User: How can a nanobody cover an exposed patch of nonpolar side chains while satisfying the backbone and charged groups among them? The target is a zinc-binding alcohol dehydrogenase from Pseudonocardiaceae, possibly just one domain.

Target: MRAAVVEAPGSAPVPRERPGPGDGEVRVRVAAAPITPLDRLCASGASYFGPPAVPYVPGVQGVGTAADGRLVWFATPAGMAPGDGSMRESVTVPERDVVALPDGADPVLVAALGLSAVAEAWTRQAQGRADRRVVVDLTS

Starting nanobody: DVQLQASGGGSVQAGGSLRLSCVASQNILLFYGLGWYRQVPGSQRERVALIRLGYTSYAGSVEGRFTISRDNAKNSIYLQMNNLKPEDSAVYYCRAFDDDDYWGQGTQVTVSS

Co-folded model of the target and the binder:
Amino acid sequence: MRAAVVEAPGSAPVPRERPGPGDGEVRVRVAAAPITPLDRLCASGASYFGPPAVPYVPGVQGVGTAADGRLVWFATPAGMAPGDGSMRESVTVPERDVVALPDGADPVLVAALGLSAVAEAWTRQAQGRADRRVVVDLTS
Amino acid sequence: DVQLQASGGGSVQAGGSLRLSCVASQNILLFYGLGWYRQVPGSQRERVALIRLGYTSYAGSVEGRFTISRDNAKNSIYLQMNNLKPEDSAVYYCRAFDDDDYWGQGTQVTVSS
Repeated sequence: MRAAVVEAPGSAPVPRERPGPGDGEVRVRVAAAPITPLDRLCASGASYFGPPAVPYVPGVQGVGTAADGRLVWFATPAGMAPGDGSMRESVTVPERDVVALPDGADPVLVAALGLSAVAEAWTRQAQGRADRRVVVDLTS
Repeated sequence: DVQLQASGGGSVQAGGSLRLSCVASQNILLFYGLGWYRQVPGSQRERVALIRLGYTSYAGSVEGRFTISRDNAKNSIYLQMNNLKPEDSAVYYCRAFDDDDYWGQGTQVTVSS
């Protein structure tokens, strides 16, 4: 499957083919993957969690559709522990790392504003708050 | 937006233990990087312990003696500090980080010989 891959510490991710996600509790088709300061720190090799195991797919969080049809926000340990993150077409994550979102939530807006602002982002559905993060849109 | 309230500091003799607590004003613990930092006057804040999704990182000087943990139901993180040494004396700060940095007010830890 297609993914963004960090091949060396300090290198920008590049598009690559990677093996699909392994087994896990929740399979998510990724709709949006924000680029966070933690993602950049981990990829730089300067993270306090130690250098990342390269190559890897960055993305400590994302929004997507679970196999059971729920829209979810999920977290990954990418860059902090072995395993690939959200900047790919599909992921598998433990259920404990998943938060169900209200039906009709905008995946790009939720990813841009973060989980702590989910209720606020929902009520604001207007533009303007999506500019807090750069978001990788994986819907096409 | 997020307020962090640190507590649990105090005075203790070397070899003793303390438990620091940090309560967040919002439910942020699931996806944030969280941690404890410390500072002595005249120095930069230094990392003590970090946690995210159950993965931890410790400064070498505290590894094996300090344990960071979290309780999502109480919206809190903790630092259990065992076998305290005089060089552990500092103001301890909790931190939450993602897009923004949020810092708690410090709590003083003093370890006497």

Advisor: It has to balance burying nonpolar surface against stripping water from polar groups. All structures and outcomes here are computed, not measured. Numbering is sequential along each chain rather than by an antibody scheme.

User: What does L53->F/Y55->N/D98->N do in the first trial?

Advisor: Predicted affinity decreases sharply. In the parent sequence, the best design so far, binder L53 and Y55 flank target P77, and binder D98 forms a salt bridge with target R133. The variant has no reliable pose to explain the loss.

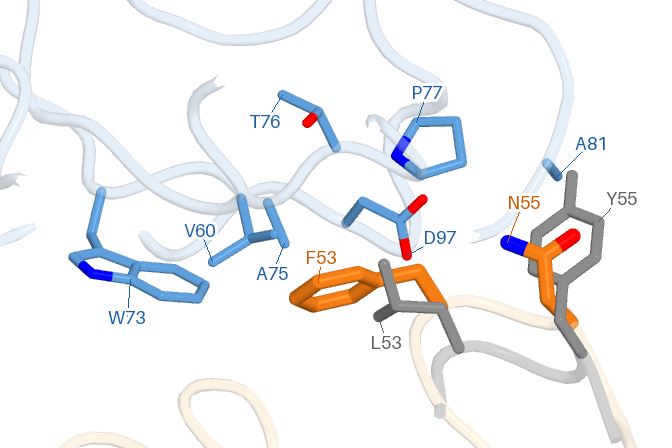
L53->F/Y55->N near target A75, P77 and A81, with old side chains gray, new ones orange and target residues blue. Only one of the repeated predictions is pictured each time, with dashes for its possible hydrogen bonds; a bond that most other predictions lack is treated as absent in the text.

User: And L53->R/Y55->H/D98->E, at the same positions?

Advisor: It is far inferior by the score. The binder cannot be placed confidently, though arginine may poorly replace a leucine lying along target A75, T76 and P77.

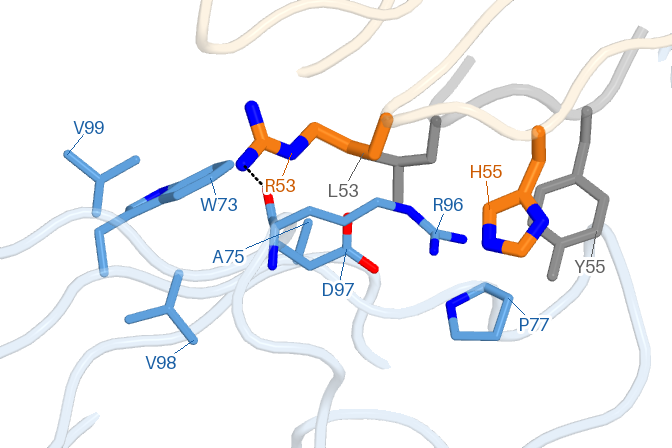
L53->R/Y55->H near target A75, P77 and D97.

User: What about D98->Y/D99->V/D100->F in CDR3?

Advisor: This underperforms badly in silico. Both carboxylates that pair with target R133 are gone, and no dependable pose shows what their replacements do.

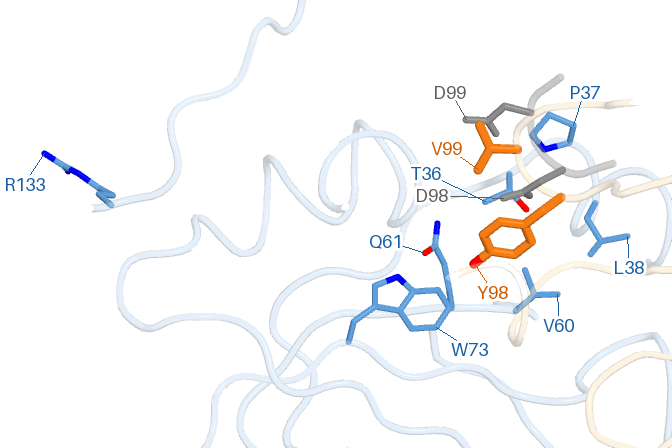
D98->Y/D99->V near target P37, Q61 and R133.

User: How does G33->L/R52->W/S57->N fare?

Advisor: Predicted affinity increases greatly, making this the parent sequence. Binder L33 reaches target L38 and F49, where glycine has no steady contact. Binder W52 adds target P77 and keeps a hydrogen bond to the T76 backbone, losing the one to V60. Binder N57 preserves serine's contacts. Extra nonpolar burial is the likely benefit.

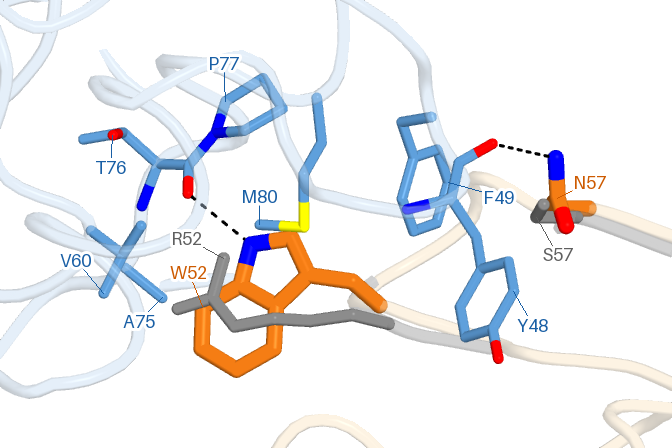
R52->W/S57->N near target Y48, V60, P77 and M80.

User: What follows from L50->W/W52->I/Y55->W?

Advisor: The variant is predicted to bind much more weakly. Its pose is uncertain, but it removes the binder's W52 ring and may crowd target Y48 and F49, where binder L50 sits.

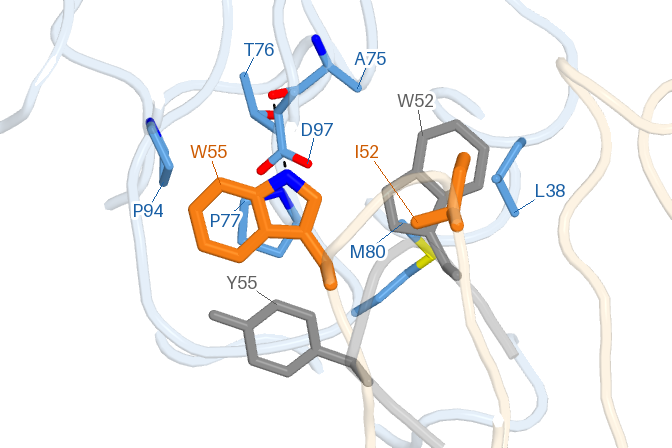
W52->I/Y55->W near target L38, P77 and M80.

User: And L33->G/W52->R/D100->S?

Advisor: Predicted affinity decreases steeply. Binder G33 gives up target L38 and F49, and binder R52 loses target T76 and P77, suggesting that nonpolar coverage matters. Binder position 100 has no steady contact either way.

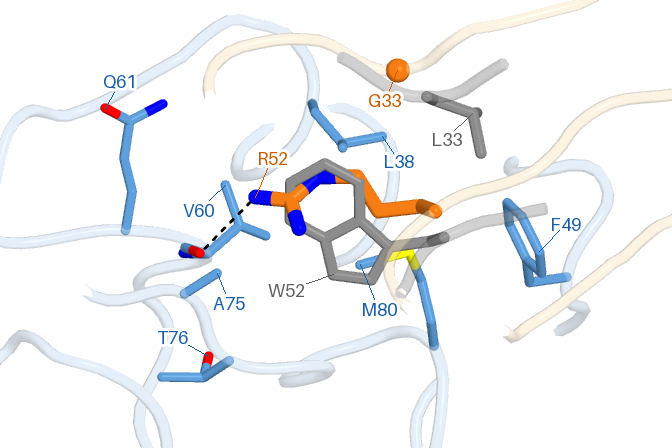
L33->G/W52->R near target L38, F49 and V60.

User: What about W52->R/N57->G/D98->N?

Advisor: Predicted affinity is about unchanged, so the parent sequence stays. Binder R52 hydrogen-bonds to the target backbone at V60 and T76, binder G57 loses target Y48, and binder N98 drops the salt bridge. Arginine is tolerated here with binder L33 present, hinting that losing that leucine drives the previous result.

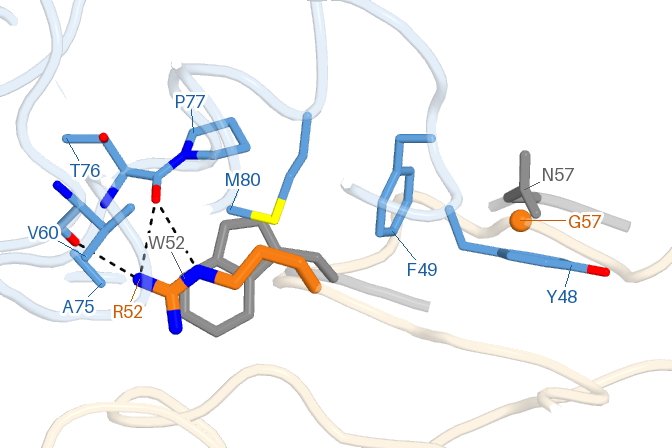
W52->R/N57->G near target Y48, V60 and T76.

User: How does the trial of L30->I/L33->S/Y55->D go?

Advisor: It is markedly inferior by the score, with no trustworthy pose. Small polar replacements plausibly forfeit the hold of binder L33 on target L38 and F49, and of binder Y55 on target P77 and A81.

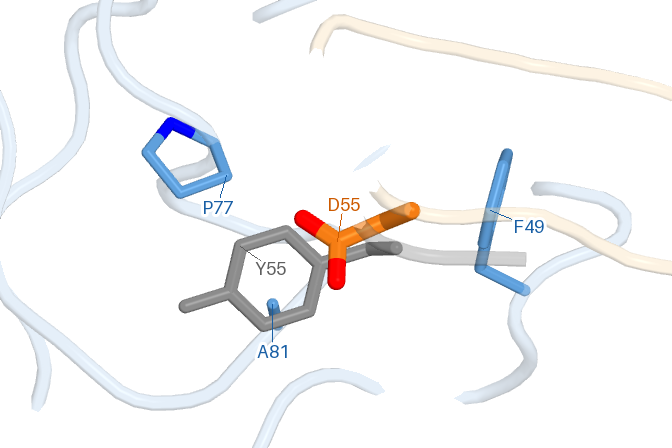
Y55->D near target F49, P77 and A81.

User: What does L53->F/D98->N do?

Advisor: It outperforms in silico and becomes the parent sequence. Binder F53 gains target W73 while leaving T76 and P77. Binder N98 loses target Q61 and R133 but keeps hydrogen bonds to T36 and the L38 backbone, so charge seems dispensable there. The first trial includes these changes plus Y55->N, which casts suspicion on losing the tyrosine, although the backgrounds differ.

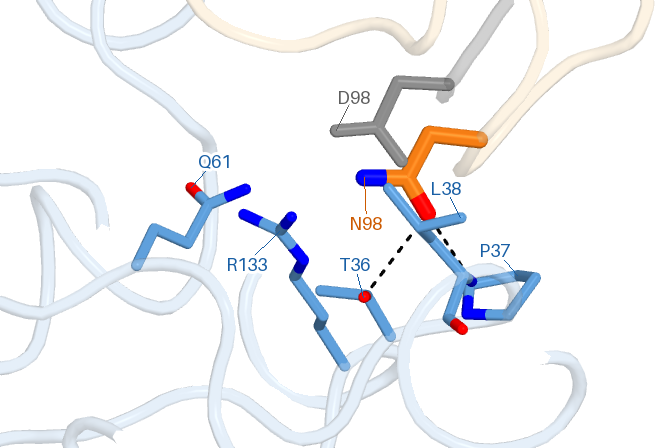
D98->N near target T36, L38 and R133.

User: And F31->S/F97->W/N98->D?

Advisor: This is predicted to bind more weakly. Binder positions 31 and 97 keep their partners, while binder D98 regains target R133 but loses the hydrogen bonds to T36 and L38. That may be a poor trade.

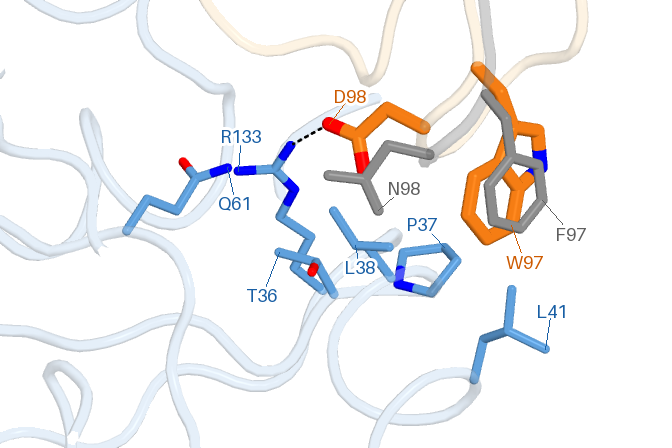
F97->W/N98->D near target T36, L38, L41 and R133.

User: What happens with L30->S/Y55->N/N57->F?

Advisor: Predicted affinity decreases greatly. Binder S30 has no steady contact, binder N55 loses target A81, and binder F57 reaches target M80 but sacrifices a hydrogen bond to the Y48 backbone. The new contact apparently cannot compensate.

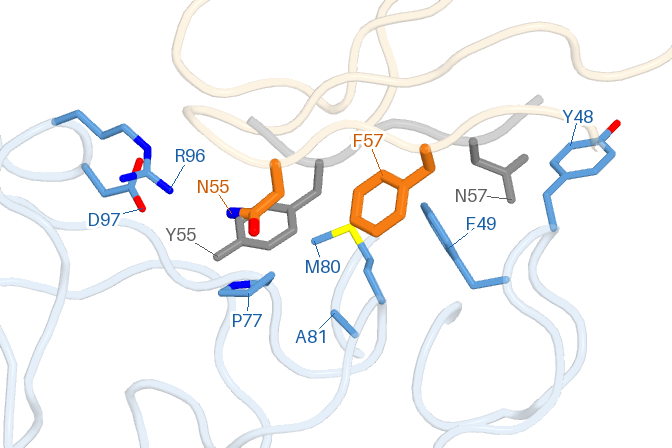
Y55->N/N57->F near target Y48, M80 and A81.

User: How about L30->K/F31->S/D99->F?

Advisor: It is predicted to bind more tightly and is carried forward as the parent sequence. Binder F99 exchanges a salt bridge for a seat against target P34, T36, Q61, G114 and R133, where a flat ring may bury more surface. Binder K30 hydrogen-bonds to the backbone of target R96, and binder S31 touches target V60 and W73. The pose also shifts, so no single change earns the credit.

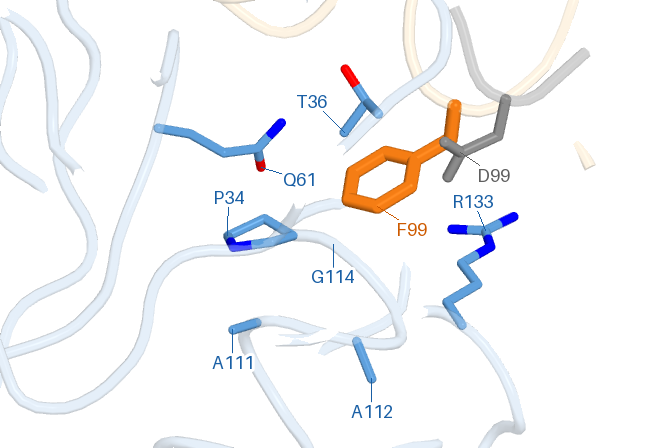
D99->F near target P34, Q61, G114 and R133.

User: What comes of S31->F/W52->H/N57->P?

Advisor: It underperforms heavily in silico. Binder F31 gains contacts, but the smaller H52 loses target L38, V60 and P77, and binder P57 cannot donate a hydrogen bond to target Y48. These CDR2 losses probably dominate.

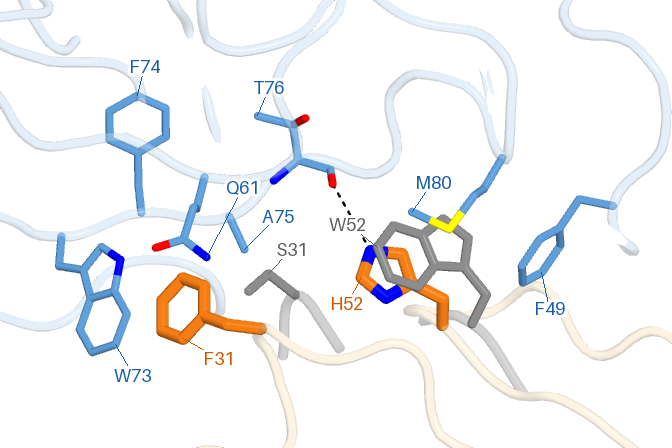
S31->F/W52->H near target F49, W73 and M80.

User: And S31->N/F97->Y/N98->M?

Advisor: Predicted affinity decreases substantially. Binder N31 loses target V60, binder Y97 loses target P37 and L41, and binder M98 touches target T36 and L38 without hydrogen bonding. Polarity may now be misplaced at both CDR3 positions.

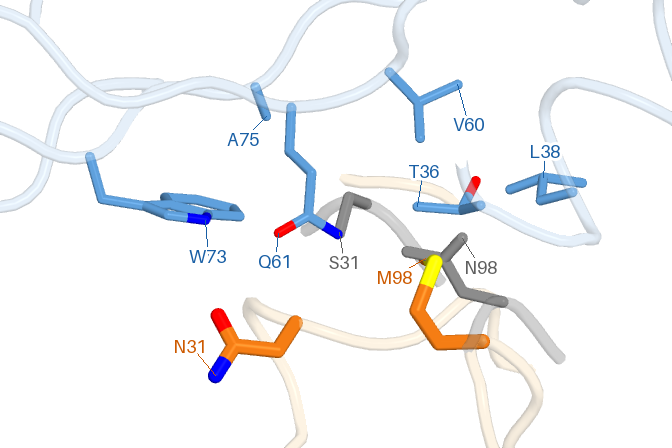
S31->N/N98->M near target T36, L38 and W73.

User: What about Y55->N/F99->D/D100->N?

Advisor: By the score, it is far inferior. No credible pose emerges, but the changes remove binder rings that cover target A81 and P82 and the surface around P34.

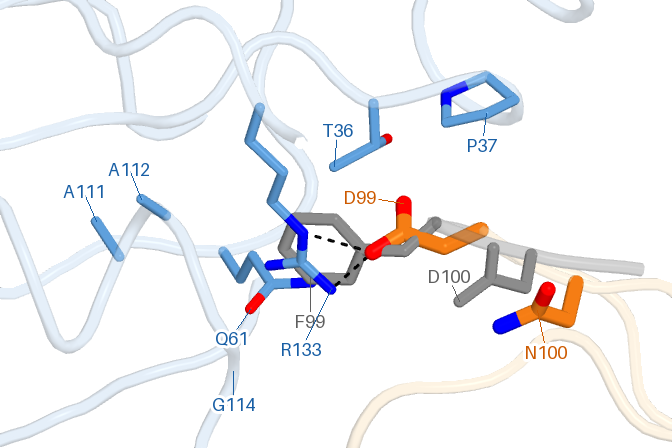
F99->D/D100->N near target T36, G114 and R133.

User: How does L29->H/S31->L/F53->T fare?

Advisor: Much weaker binding is predicted. Binder T53 leaves target A75, T76 and P77 for D97, binder L31 loses target V60, and binder position 29 still has no steady partner. Uncovering the stretch beneath the phenylalanine may be costly.

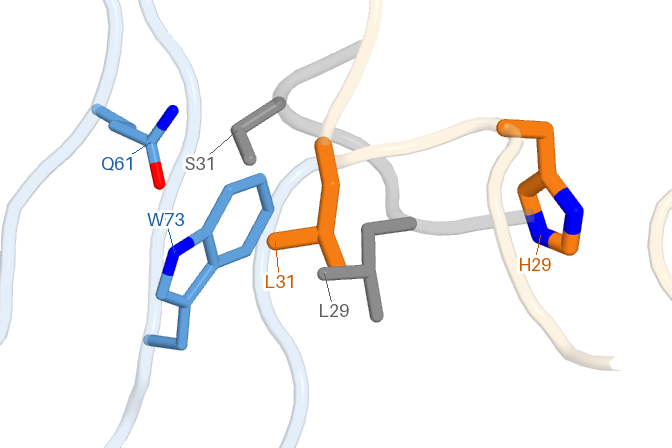
L29->H/S31->L near target Q61 and W73, with the old binder laid onto the new pose.

User: And W52->R/N57->D/F99->D?

Advisor: Predicted affinity decreases sharply. Binder R52 loses target F49 and P77, binder D57 loses target Y48, and binder D99 only grazes target T36 and P37. Since an earlier trial tolerates R52, the new acids may be more responsible.

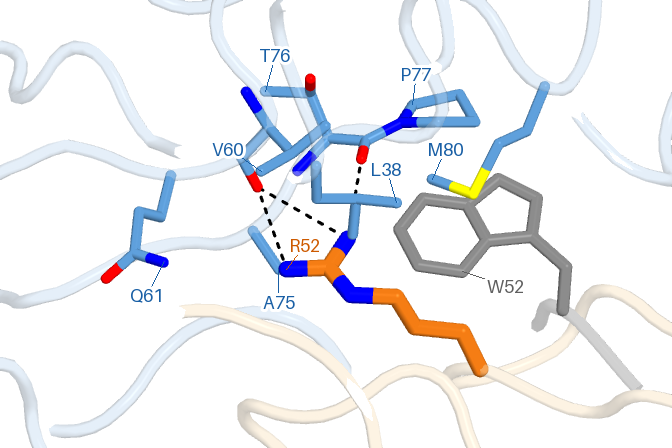
W52->R near target L38, V60, T76 and M80.

User: Which design is best overall?

Advisor: The one carrying L30->K/F31->S/G33->L/R52->W/L53->F/S57->N/D98->N/D99->F is predicted to bind far more tightly than the start, with a confidently modelled interface.

Final nanobody: DVQLQASGGGSVQAGGSLRLSCVASQNILKSYLLGWYRQVPGSQRERVALIWFGYTNYAGSVEGRFTISRDNAKNSIYLQMNNLKPEDSAVYYCRAFNFDDYWGQGTQVTVSS

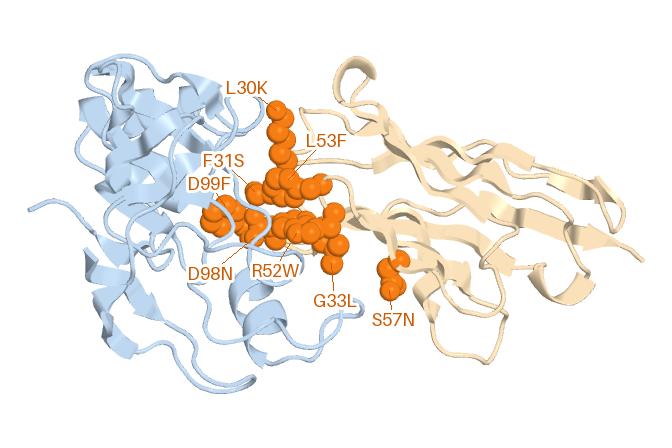
The final complex, with the target pale blue, the binder pale orange and side chains that differ from the start as orange spheres.

User: What does this target want from a binder?

Advisor: The predictions favor broad nonpolar coverage edged with neutral hydrogen bonds, though the changes come in groups and each position's role is inferred. At the center, they favor binder L33 and W52 over target L38 and M80. Binder F53 and Y55 extend that cover between target A75 and P82, while binder R47, L50 and N57 meet target Y48, the asparagine bonding to its backbone.

In CDR3, they favor binder F97 against target P37, L38 and L41, an amide at binder position 98 for target T36 and the L38 backbone, and binder F99 beside target P34 and R133. Binder K30 and S31 fit alongside these, and salt bridges to target R133 appear optional.

The predictions argue against shrinking binder L33, putting small polar residues in place of the rings at 53, 55 and 99, or giving up the hydrogen bonds at 98.